A binder for this site faces a mixed chemical problem: exposed aliphatic side chains on β-strands lie beside acidic loops and short, largely polar helical segments. It has to cover the nonpolar surface without leaving nearby charges buried and unpaired. The target is a DUF2185 domain-containing protein from Gammaproteobacteria, or possibly one domain of it, and the binder is a 122-residue nanobody. All complexes are predicted, and all effects on binding are computed from those models rather than measured.

Target sequence: MNKNVFDISEDTVVVTSTYIVKEKMPILYVMHEFDEVEGVIWQFHSGNNDYETDKILLVSLKNILNIDTTISDVSNLPVGFIARRKFIGDEWVFCQE

Starting nanobody, which is the initial lead: QVQLQESGGGLVQAGGSLRLSCAASGTDIRYDLVGWYRQAPGKERELVAGILIAGYIKYADSVKGRFTISRDNAKNTVYLQMNSLKPEDTAVYYCAVKILFVDDGGDEPQYWGQGTQVTVSS

Backbone model:
């Protein structure tokens, strides 16, 4: 059930962390941002506020969907917004950055 | 095949500046962790600075405030601006790339340049 409902390819590079991939923490914080140098970027994080560079990983969107299909609920998060939730399966709250 | 070519090394007086360049081919450095490492004679290679997407940057404590890493995605090139150089900055400087999609559990870069010598005279 790993359907891609995002408007980008499932092979698109996205940002995550060792907390998600190696430590298996839940994805509770999502960013959809624009950077003048890098373009549009999706980030998927645990929400533990640790964004040290040595914790950062790049994976495909497909990798994130295979980890947690419930992130599909943020597929329409506008550029410039973040989404937070308290636990897997909770409703996402969208906020402008 | 990933290839990395460093340039910009040389001899400079203490207090001076140099700018190193690392031109990459065979990979899109926007999606890589690109680092500058250095190795002085008789010492182990150490990370100097690293850069990746979304503004994630890391510096060794010994160079913070003096060195600046940056990237030009259009040229597929990473730069190290080195200011206020000291004799202890003398080393061979290496550009290195870690492709972040490789899930091998290691922290070491997979690809290395040939190195460029930086010599800071007193």
């Amino acid at each position: 059930m790993n359907k891609n409902v995002f408007d980008i390819s499932e092979d698109t590079v996205v940002v995550t962390s060792t907390y998600i991939v190696k430590e298996k923490m839940p994805i509770l914080y999502v960013m959809h941002e624009f950077d003048e140098v890098e373009g549009v970027i999706w980030q998927f994080h645990s929400g533990n506020n640790d964004y040290e560079t040595d914790k950062i990983l790049l994976v495909s969107l497909k990798n994130i969907l295979n980890i947690d299909t419930t992130i599909s609920d943020v597929s329409n998060l506008p550029v410039g917004f973040i989404a937070r939730r308290k636990f897997i399966g909770d409703e996402w709250v969208f906020c402008q950055e | 095949q990933v290839q990395l070519q460093e340039s910009g090394g040389g001899l400079v007086q203490a207090g001076g500046s140099l700018r190193l360049s690392c031109a990459a081919s065979g990979t899109d450095i926007r999606y890589d962790l690109v680092g500058w490492y250095r190795q002085a004679p008789g010492k182990e290679r150490e990370l100097v600075a690293g850069i990746l997407i979304a503004g994630y940057i890391k510096y060794a404590d010994s160079v913070k405030g003096r060195f600046t890493i940056s990237r030009d995605n259009a040229k597929n090139t990473v730069y190290l601006q080195m200011n206020s150089l000291k004799p202890e900055d003398t080393a061979v400087y290496y550009c290195a790339v870690k492709i972040l999609f490789v899930d091998d559990g290691g922290d070491e870069p997979q690809y290395w340049g040939q190195g460029t010598q930086v010599t800071v005279s007193s």

Numbering is sequential along each chain and follows no antibody scheme. Mutations always refer to the nanobody, and each mutant is compared with the current lead, the best design up to that point.

The first mutant is I29F+L100R+G105D. Ile29 in CDR1 has no stable target contact, while in CDR3 Leu100 grazes the target's Ile56 and Leu58, and Gly105 its Lys22. The mutant is predicted to weaken binding. It yields no reliable pose, so the loss cannot be traced to a contact or a single mutation.

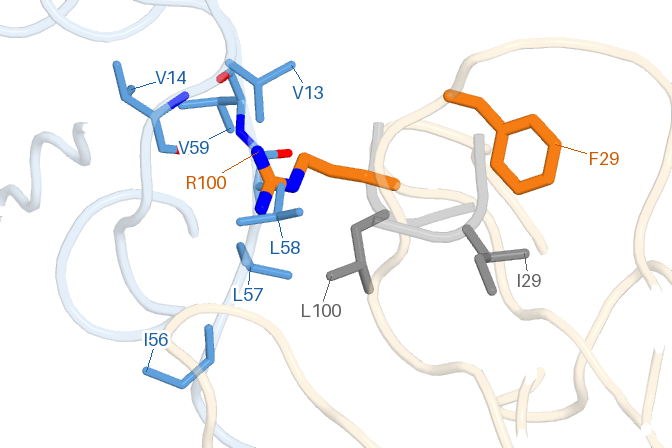
L100R and I29F, laid onto the earlier pose near target Val13 and Ile56 to Val59, with old side chains gray, new ones orange and target residues blue. In every panel, a dashed line is a polar contact in that particular model; the discussion ignores those that don't recur across predictions.

Y56V replaces a CDR2 tyrosine that hydrogen-bonds to the target's Gln43 and packs against that residue, Tyr51, Thr53 and Ile56. Predicted affinity falls sharply, and the nanobody is no longer placed with confidence. Valine has neither the broad ring nor the hydroxyl, and probably cannot span this partly polar surface.

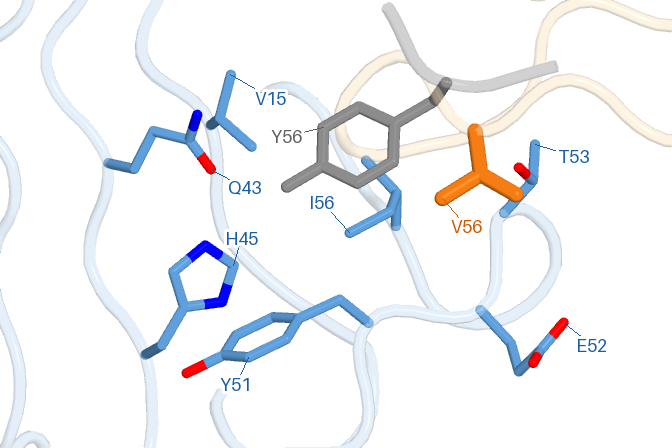
Y56V, laid onto the earlier pose, with target Gln43, Tyr51, Thr53 and Ile56.

K58H changes a CDR2 lysine that rests against the target's helical Thr53. The modelled interface deteriorates severely, leaving no dependable pose. A long, flexible cation may suit a spot flanked by the target's Glu52 and Asp54 better than a mostly neutral ring, although the original contact alone hardly explains so large an effect.

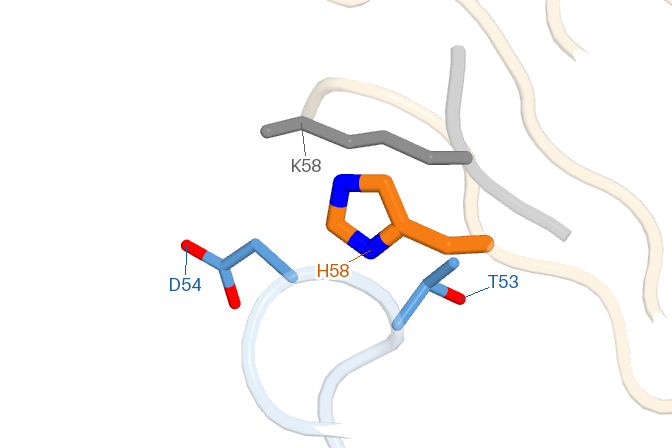
K58H beside target Thr53 and Asp54.

I53V shortens a CDR2 side chain that packs against the target's Glu38, Ile41 and Leu58. This is predicted to weaken binding greatly, and no trustworthy complex emerges. Valine keeps the branching and nonpolar character, so the likely shortfall is reach: isoleucine's extra carbon may be needed to meet the strand surface.

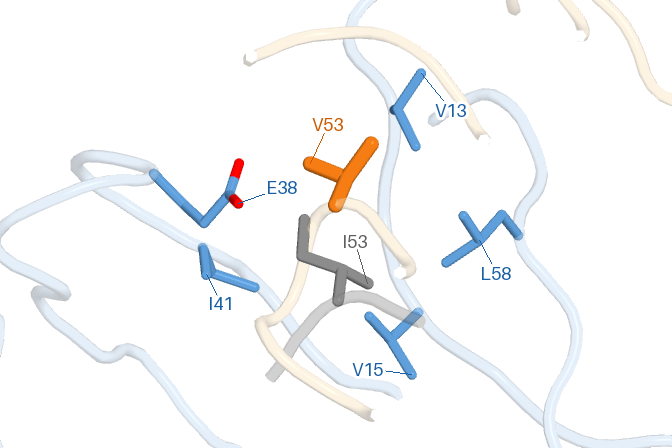
I53V among target Val15, Glu38, Ile41 and Leu58.

I53N+I57Q alters the same isoleucine along with Ile57, whose backbone hydrogen-bonds to the target's Thr53. Predicted affinity drops steeply, and the pose is uncertain. An amide at position 53 would be costly to bury against aliphatic residues, though the share due to I57Q is unknown.

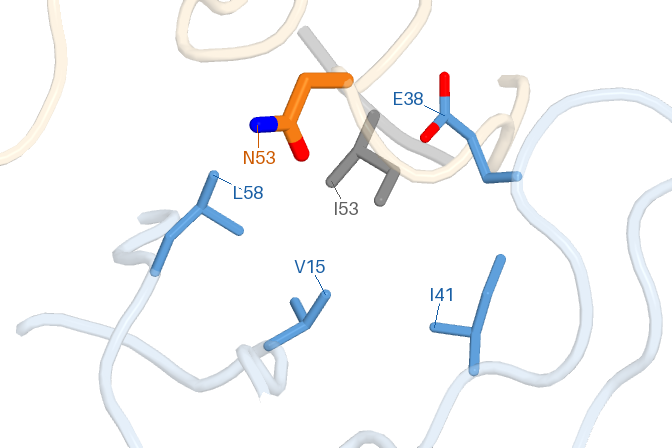
I53N with target Val15, Glu38, Ile41 and Leu58.

K58N+L100S removes the lysine lying on the target's Thr53 and the leucine at the fringe of its Ile56 and Leu58. The modelled interface deteriorates, with no well-defined placement. Both new side chains are short and polar, so lost reach or charge is plausible, but their effects cannot be separated.

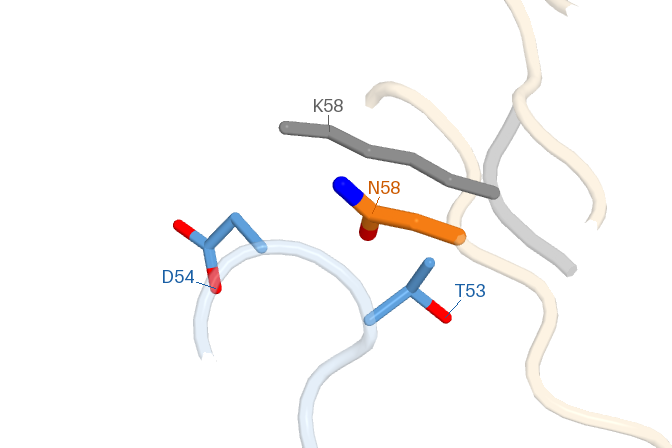
K58N next to target Thr53 and Asp54.

A54P replaces the small CDR2 residue that sits against the target's Ile41. Binding is predicted to be much weaker, and no credible pose is found. Proline restricts the backbone and removes its amide hydrogen, either of which could disturb a loop lying so close to the target.

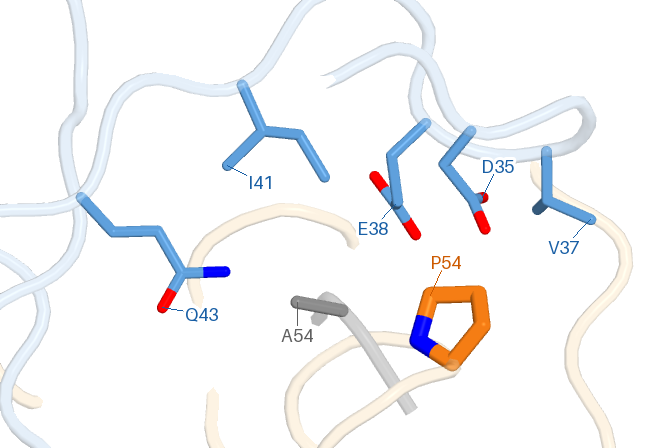
A54P near target Asp35, Val37, Glu38 and Ile41.

In L52T+L100I, the residues changed are CDR2 Leu52, which packs against the target's Thr53 and Ile56, and the lightly engaged Leu100. Predicted affinity falls a long way, and the binding geometry is unresolved. Threonine would offer less nonpolar surface at position 52, but the new branching at position 100 may also contribute.

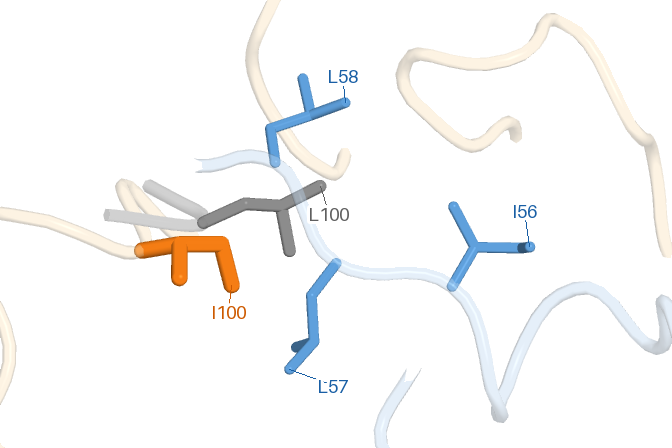
L100I, laid onto the earlier pose, with target Ile56, Leu57 and Leu58.

L52I changes only the leucine that meets the target's Thr53 and Ile56. The modelled interface improves, and this mutant becomes the current lead. Ile52 has the same partners, so the contacts do not explain the gain. Its branch next to the backbone may give a closer fit or a steadier loop at unchanged size.

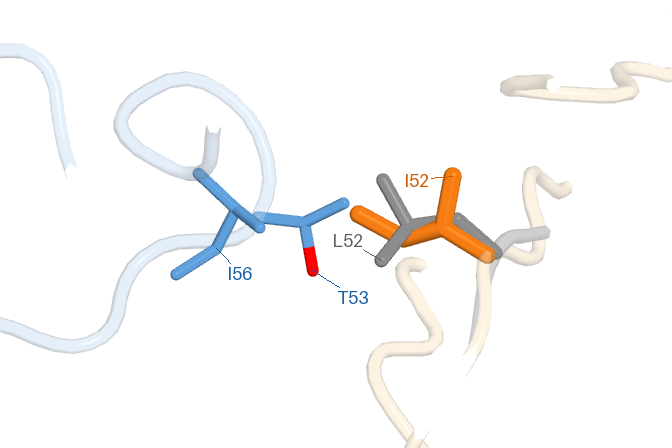
L52I against target Thr53 and Ile56.

L33Y+L100R alters CDR1 Leu33, which only brushes the target's Thr53, and Leu100, which now packs against the target's Leu58. Predicted affinity is essentially unchanged, and the lead is retained. Tyr33 finds no lasting partner, while Arg100 preserves the packing, presumably through its aliphatic stem. Ile52 gains contact with the target's Leu58 as Phe101 loses Leu58 and Val59, shifts that may offset each other.

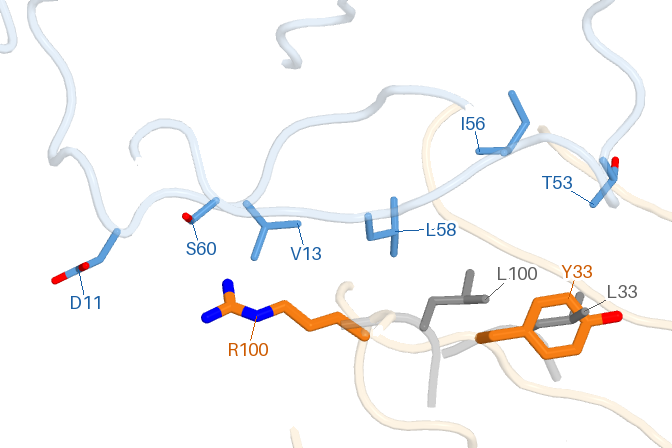
L100R and L33Y with target Val13, Thr53, Ile56 and Leu58.

A54E+F101I replaces the alanine on the target's Ile41 and a CDR3 phenylalanine that covers its Val13, Leu58, Val59 and Ser60. The pair is predicted to weaken binding. Glu54 lies against the target's Asp35, bringing like charges together, and Ile101 only skims Val13 and Leu58. The nanobody's Ile53 also loses the target's Leu58. Repulsion and poorer nonpolar coverage could both be responsible.

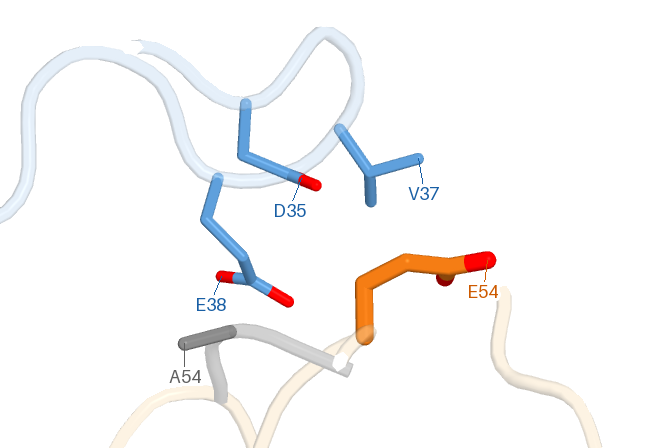
A54E near target Asp35, Val37 and Glu38, with the old binder laid onto the new pose.

K58Y+L100D changes Lys58, in marginal contact with the target's Thr53 and Asp54 in this lead, and Leu100, which rests on the target's Leu58. The modelled interface deteriorates markedly, and no convincing pose remains. Removing a cation and adding an anion probably both suit this acidic target poorly, and aspartate has little nonpolar surface to offer a leucine.

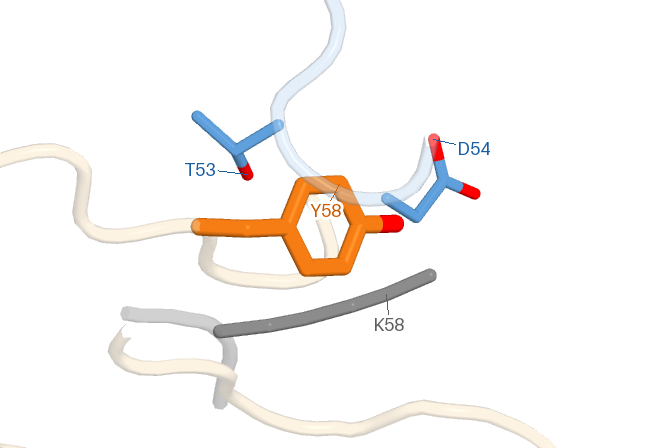
K58Y beside target Thr53 and Asp54.

Y31L+I57L exchanges the CDR1 tyrosine that lies across the target's Val13 and Leu58, and the isoleucine whose backbone bonds to its Thr53. Predicted affinity falls. Leu57 keeps the backbone bond, but Leu31 reaches only Val13, and Phe101 loses the target's Ser60. The smaller footprint at position 31 is a reasonable suspect, although it is not tested alone.

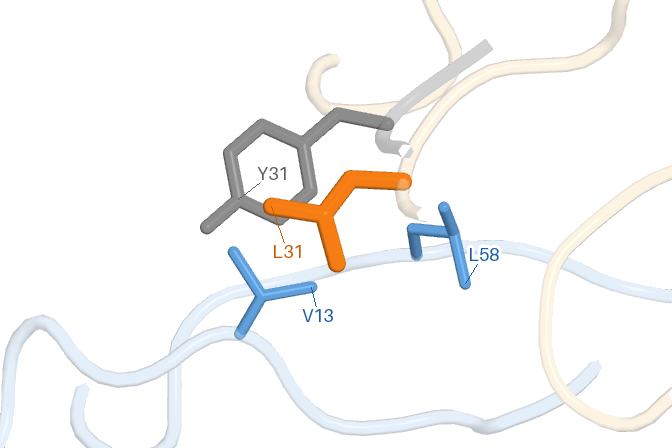
Y31L with target Val13 and Leu58.

L33Q+G55R+L100R changes Leu33, which grazes the target's Thr53, CDR2 Gly55, which grazes its Asp35, and Leu100, which packs on its Leu58. The combination is predicted to strengthen binding, and all three mutations pass into the current lead. Arg55 forms salt bridges with the target's Glu33 and Asp35, Arg100 stays on Leu58, and Gln33 lightly touches the strand from Ile56 to Leu58. Ala54 gains packing on the target's Val37 and a backbone hydrogen bond to Glu38, though Phe101 loses some contacts. The new charge pairing is an attractive explanation, since L100R brings no net gain alongside L33Y, but G55R is not isolated from L33Q.

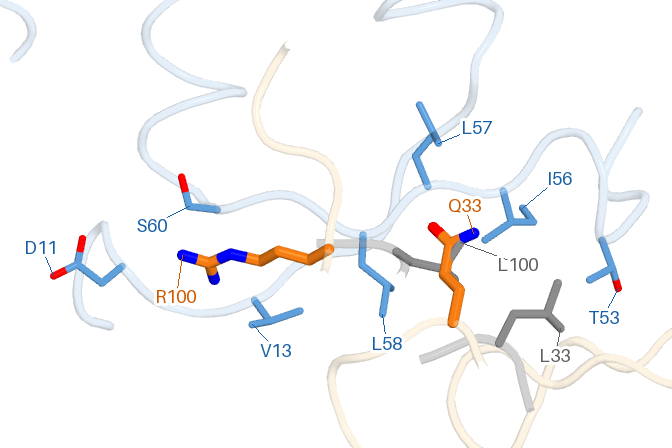
L100R and L33Q with target Val13, Thr53, Ile56, Leu57 and Leu58.

A54Y+I57Q alters two residues that hydrogen-bond through their backbones: Ala54, nestled against the target's Val37 and Glu38, and Ile57, bonded to its Thr53. Predicted affinity falls substantially. Both new residues preserve these contacts, so the local picture does not account for the loss. In CDR3, however, Phe101 loses the target's Val21 and Gly105 its backbone bond to Lys22, which may reflect a change in how the nanobody sits.

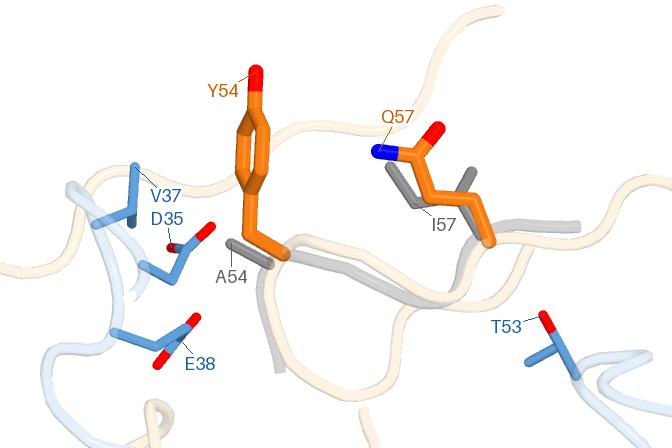
A54Y and I57Q with target Asp35, Val37, Glu38 and Thr53.

R55E+R100W+D107Y replaces Arg55, paired with the target's Glu33 and Asp35, Arg100, packed on its Leu58, and CDR3 Asp107, paired with its Lys22. The modelled interface deteriorates. Glu55 hydrogen-bonds to the target's Gln43 but sits close to the like-charged Glu33. Trp100 covers Val13 and Leu58, and Tyr107 packs on Asp54 and Leu57 while bonding to the target backbone from Asp54 to Ile56. The added aromatic contacts apparently fail to offset the other changes, of which the charge reversal at position 55 is a plausible liability.

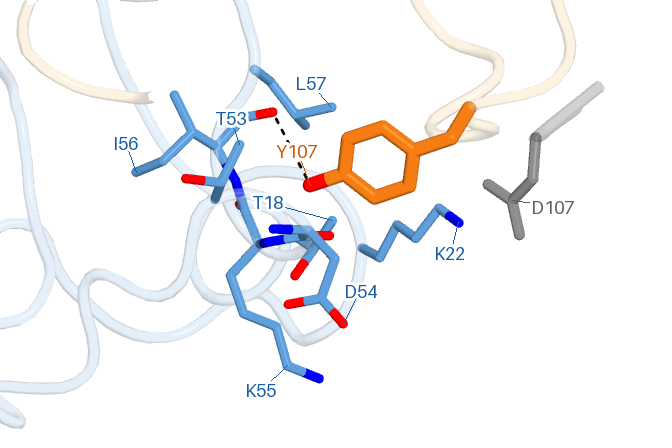
D107Y with target Lys22, Asp54, Lys55, Ile56 and Leu57.

D107E+Q110I lengthens the aspartate paired with the target's Lys22 and replaces Gln110, a CDR3 residue with no persistent target contact. Predicted affinity rises sharply, and the mutant becomes the current lead. Neither new side chain holds a stable contact with the target, but the pose shifts. Tyr31 gains packing on the target's Leu58, Ile53 on Val15 and Tyr56 on Tyr51, while the Arg55 bridge to Asp35 and the contacts of Tyr56 and Ile57 with Thr53 disappear. The benefit is probably indirect, perhaps through CDR3 conformation, and cannot be assigned to either mutation.

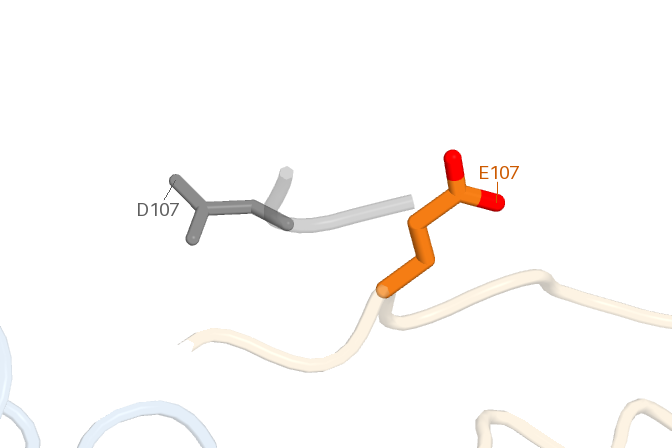
D107E, with the old binder laid onto the new pose and no target residue close enough to be drawn.

I52F puts an aromatic ring where isoleucine packs against the target's Thr53 and Ile56. It is predicted to weaken binding. Phe52 keeps these partners and adds Leu58, but Ile53 loses the target's Val15, Tyr56 its packing on Gln43, and CDR1 Arg30 its salt bridge to Glu38. The bulkier residue seems to gain contact at the cost of displacing its neighbors.

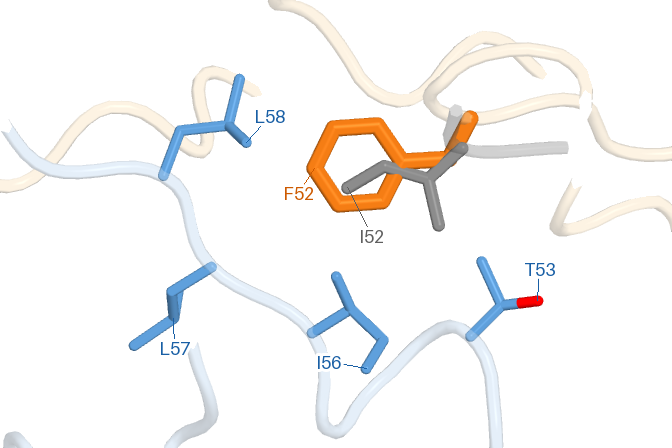
I52F with target Thr53, Ile56, Leu57 and Leu58.

R55Y+D103Y replaces the arginine bridged to the target's Glu33 and a CDR3 aspartate that hydrogen-bonds to its Ser60 and packs against Val59, Ser60 and Asn63. The modelled interface deteriorates greatly, so the lead stands. Tyr55 hydrogen-bonds to Glu33 and packs on it, Asp35 and Ile41, while Tyr103 retains only Asn63. Contacts with the target's Thr53 return, but Tyr31 loses Leu58, Ile53 loses Val15, and Arg30 loses Glu38. The rings probably substitute poorly for the salt bridge and the compact hydrogen-bond network, in unknown proportions.

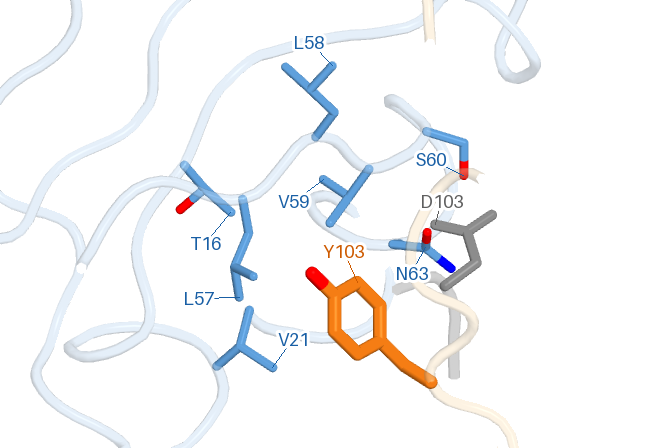
D103Y with target Val59, Ser60 and Asn63.

The best design overall is the lead established by D107E+Q110I, which carries L33Q+L52I+G55R+L100R+D107E+Q110I relative to the start. Its interface is modelled with confidence, and its predicted binding is much stronger than that of the starting nanobody.

Final sequence: QVQLQESGGGLVQAGGSLRLSCAASGTDIRYDQVGWYRQAPGKERELVAGIIIARYIKYADSVKGRFTISRDNAKNTVYLQMNSLKPEDTAVYYCAVKIRFVDDGGEEPIYWGQGTQVTVSS

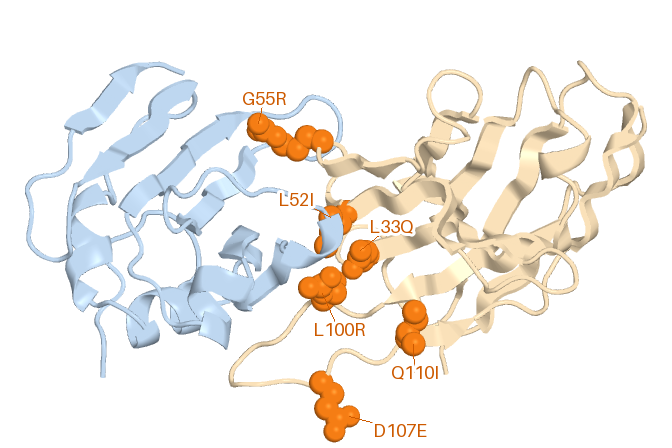
The whole final complex, with the target pale blue, the nanobody pale orange and side chains that differ from the start as orange spheres.

For this target, the predictions favor closely fitted nonpolar coverage of the strand surface formed by Val13, Val15, Ile56 and Leu58. On the nanobody, this means isoleucine at positions 52 and 53, and tyrosine at 56 to combine packing with a hydrogen bond to the target's Gln43. Aromatic rings at 31 and 101 and a small residue at 54 also appear preferable, though much of that evidence comes from combined mutations.

Around this core, the models favor complementary charge. The nanobody's Arg55 pairs with the target's Glu33, Arg30 and framework Arg71 with Glu38, Lys58 with Glu52, and Glu108 with Lys22. In CDR3, Arg100 and Val102 form backbone hydrogen bonds with the target's Leu58, while Asp103 and Asp104 engage its Ser60 and Asn63, respectively. Glu107 and Ile110 are best kept together, as their apparent benefit is indirect.

The predictions argue against shortening the nanobody's Ile53 or Tyr56, enlarging Ile52 to phenylalanine, placing proline at 54 or replacing Lys58. More tentatively, they disfavor acidic residues at 54 or 55, which face the target's own acids, and aromatic substitutions that add surface at the expense of salt bridges and hydrogen bonds.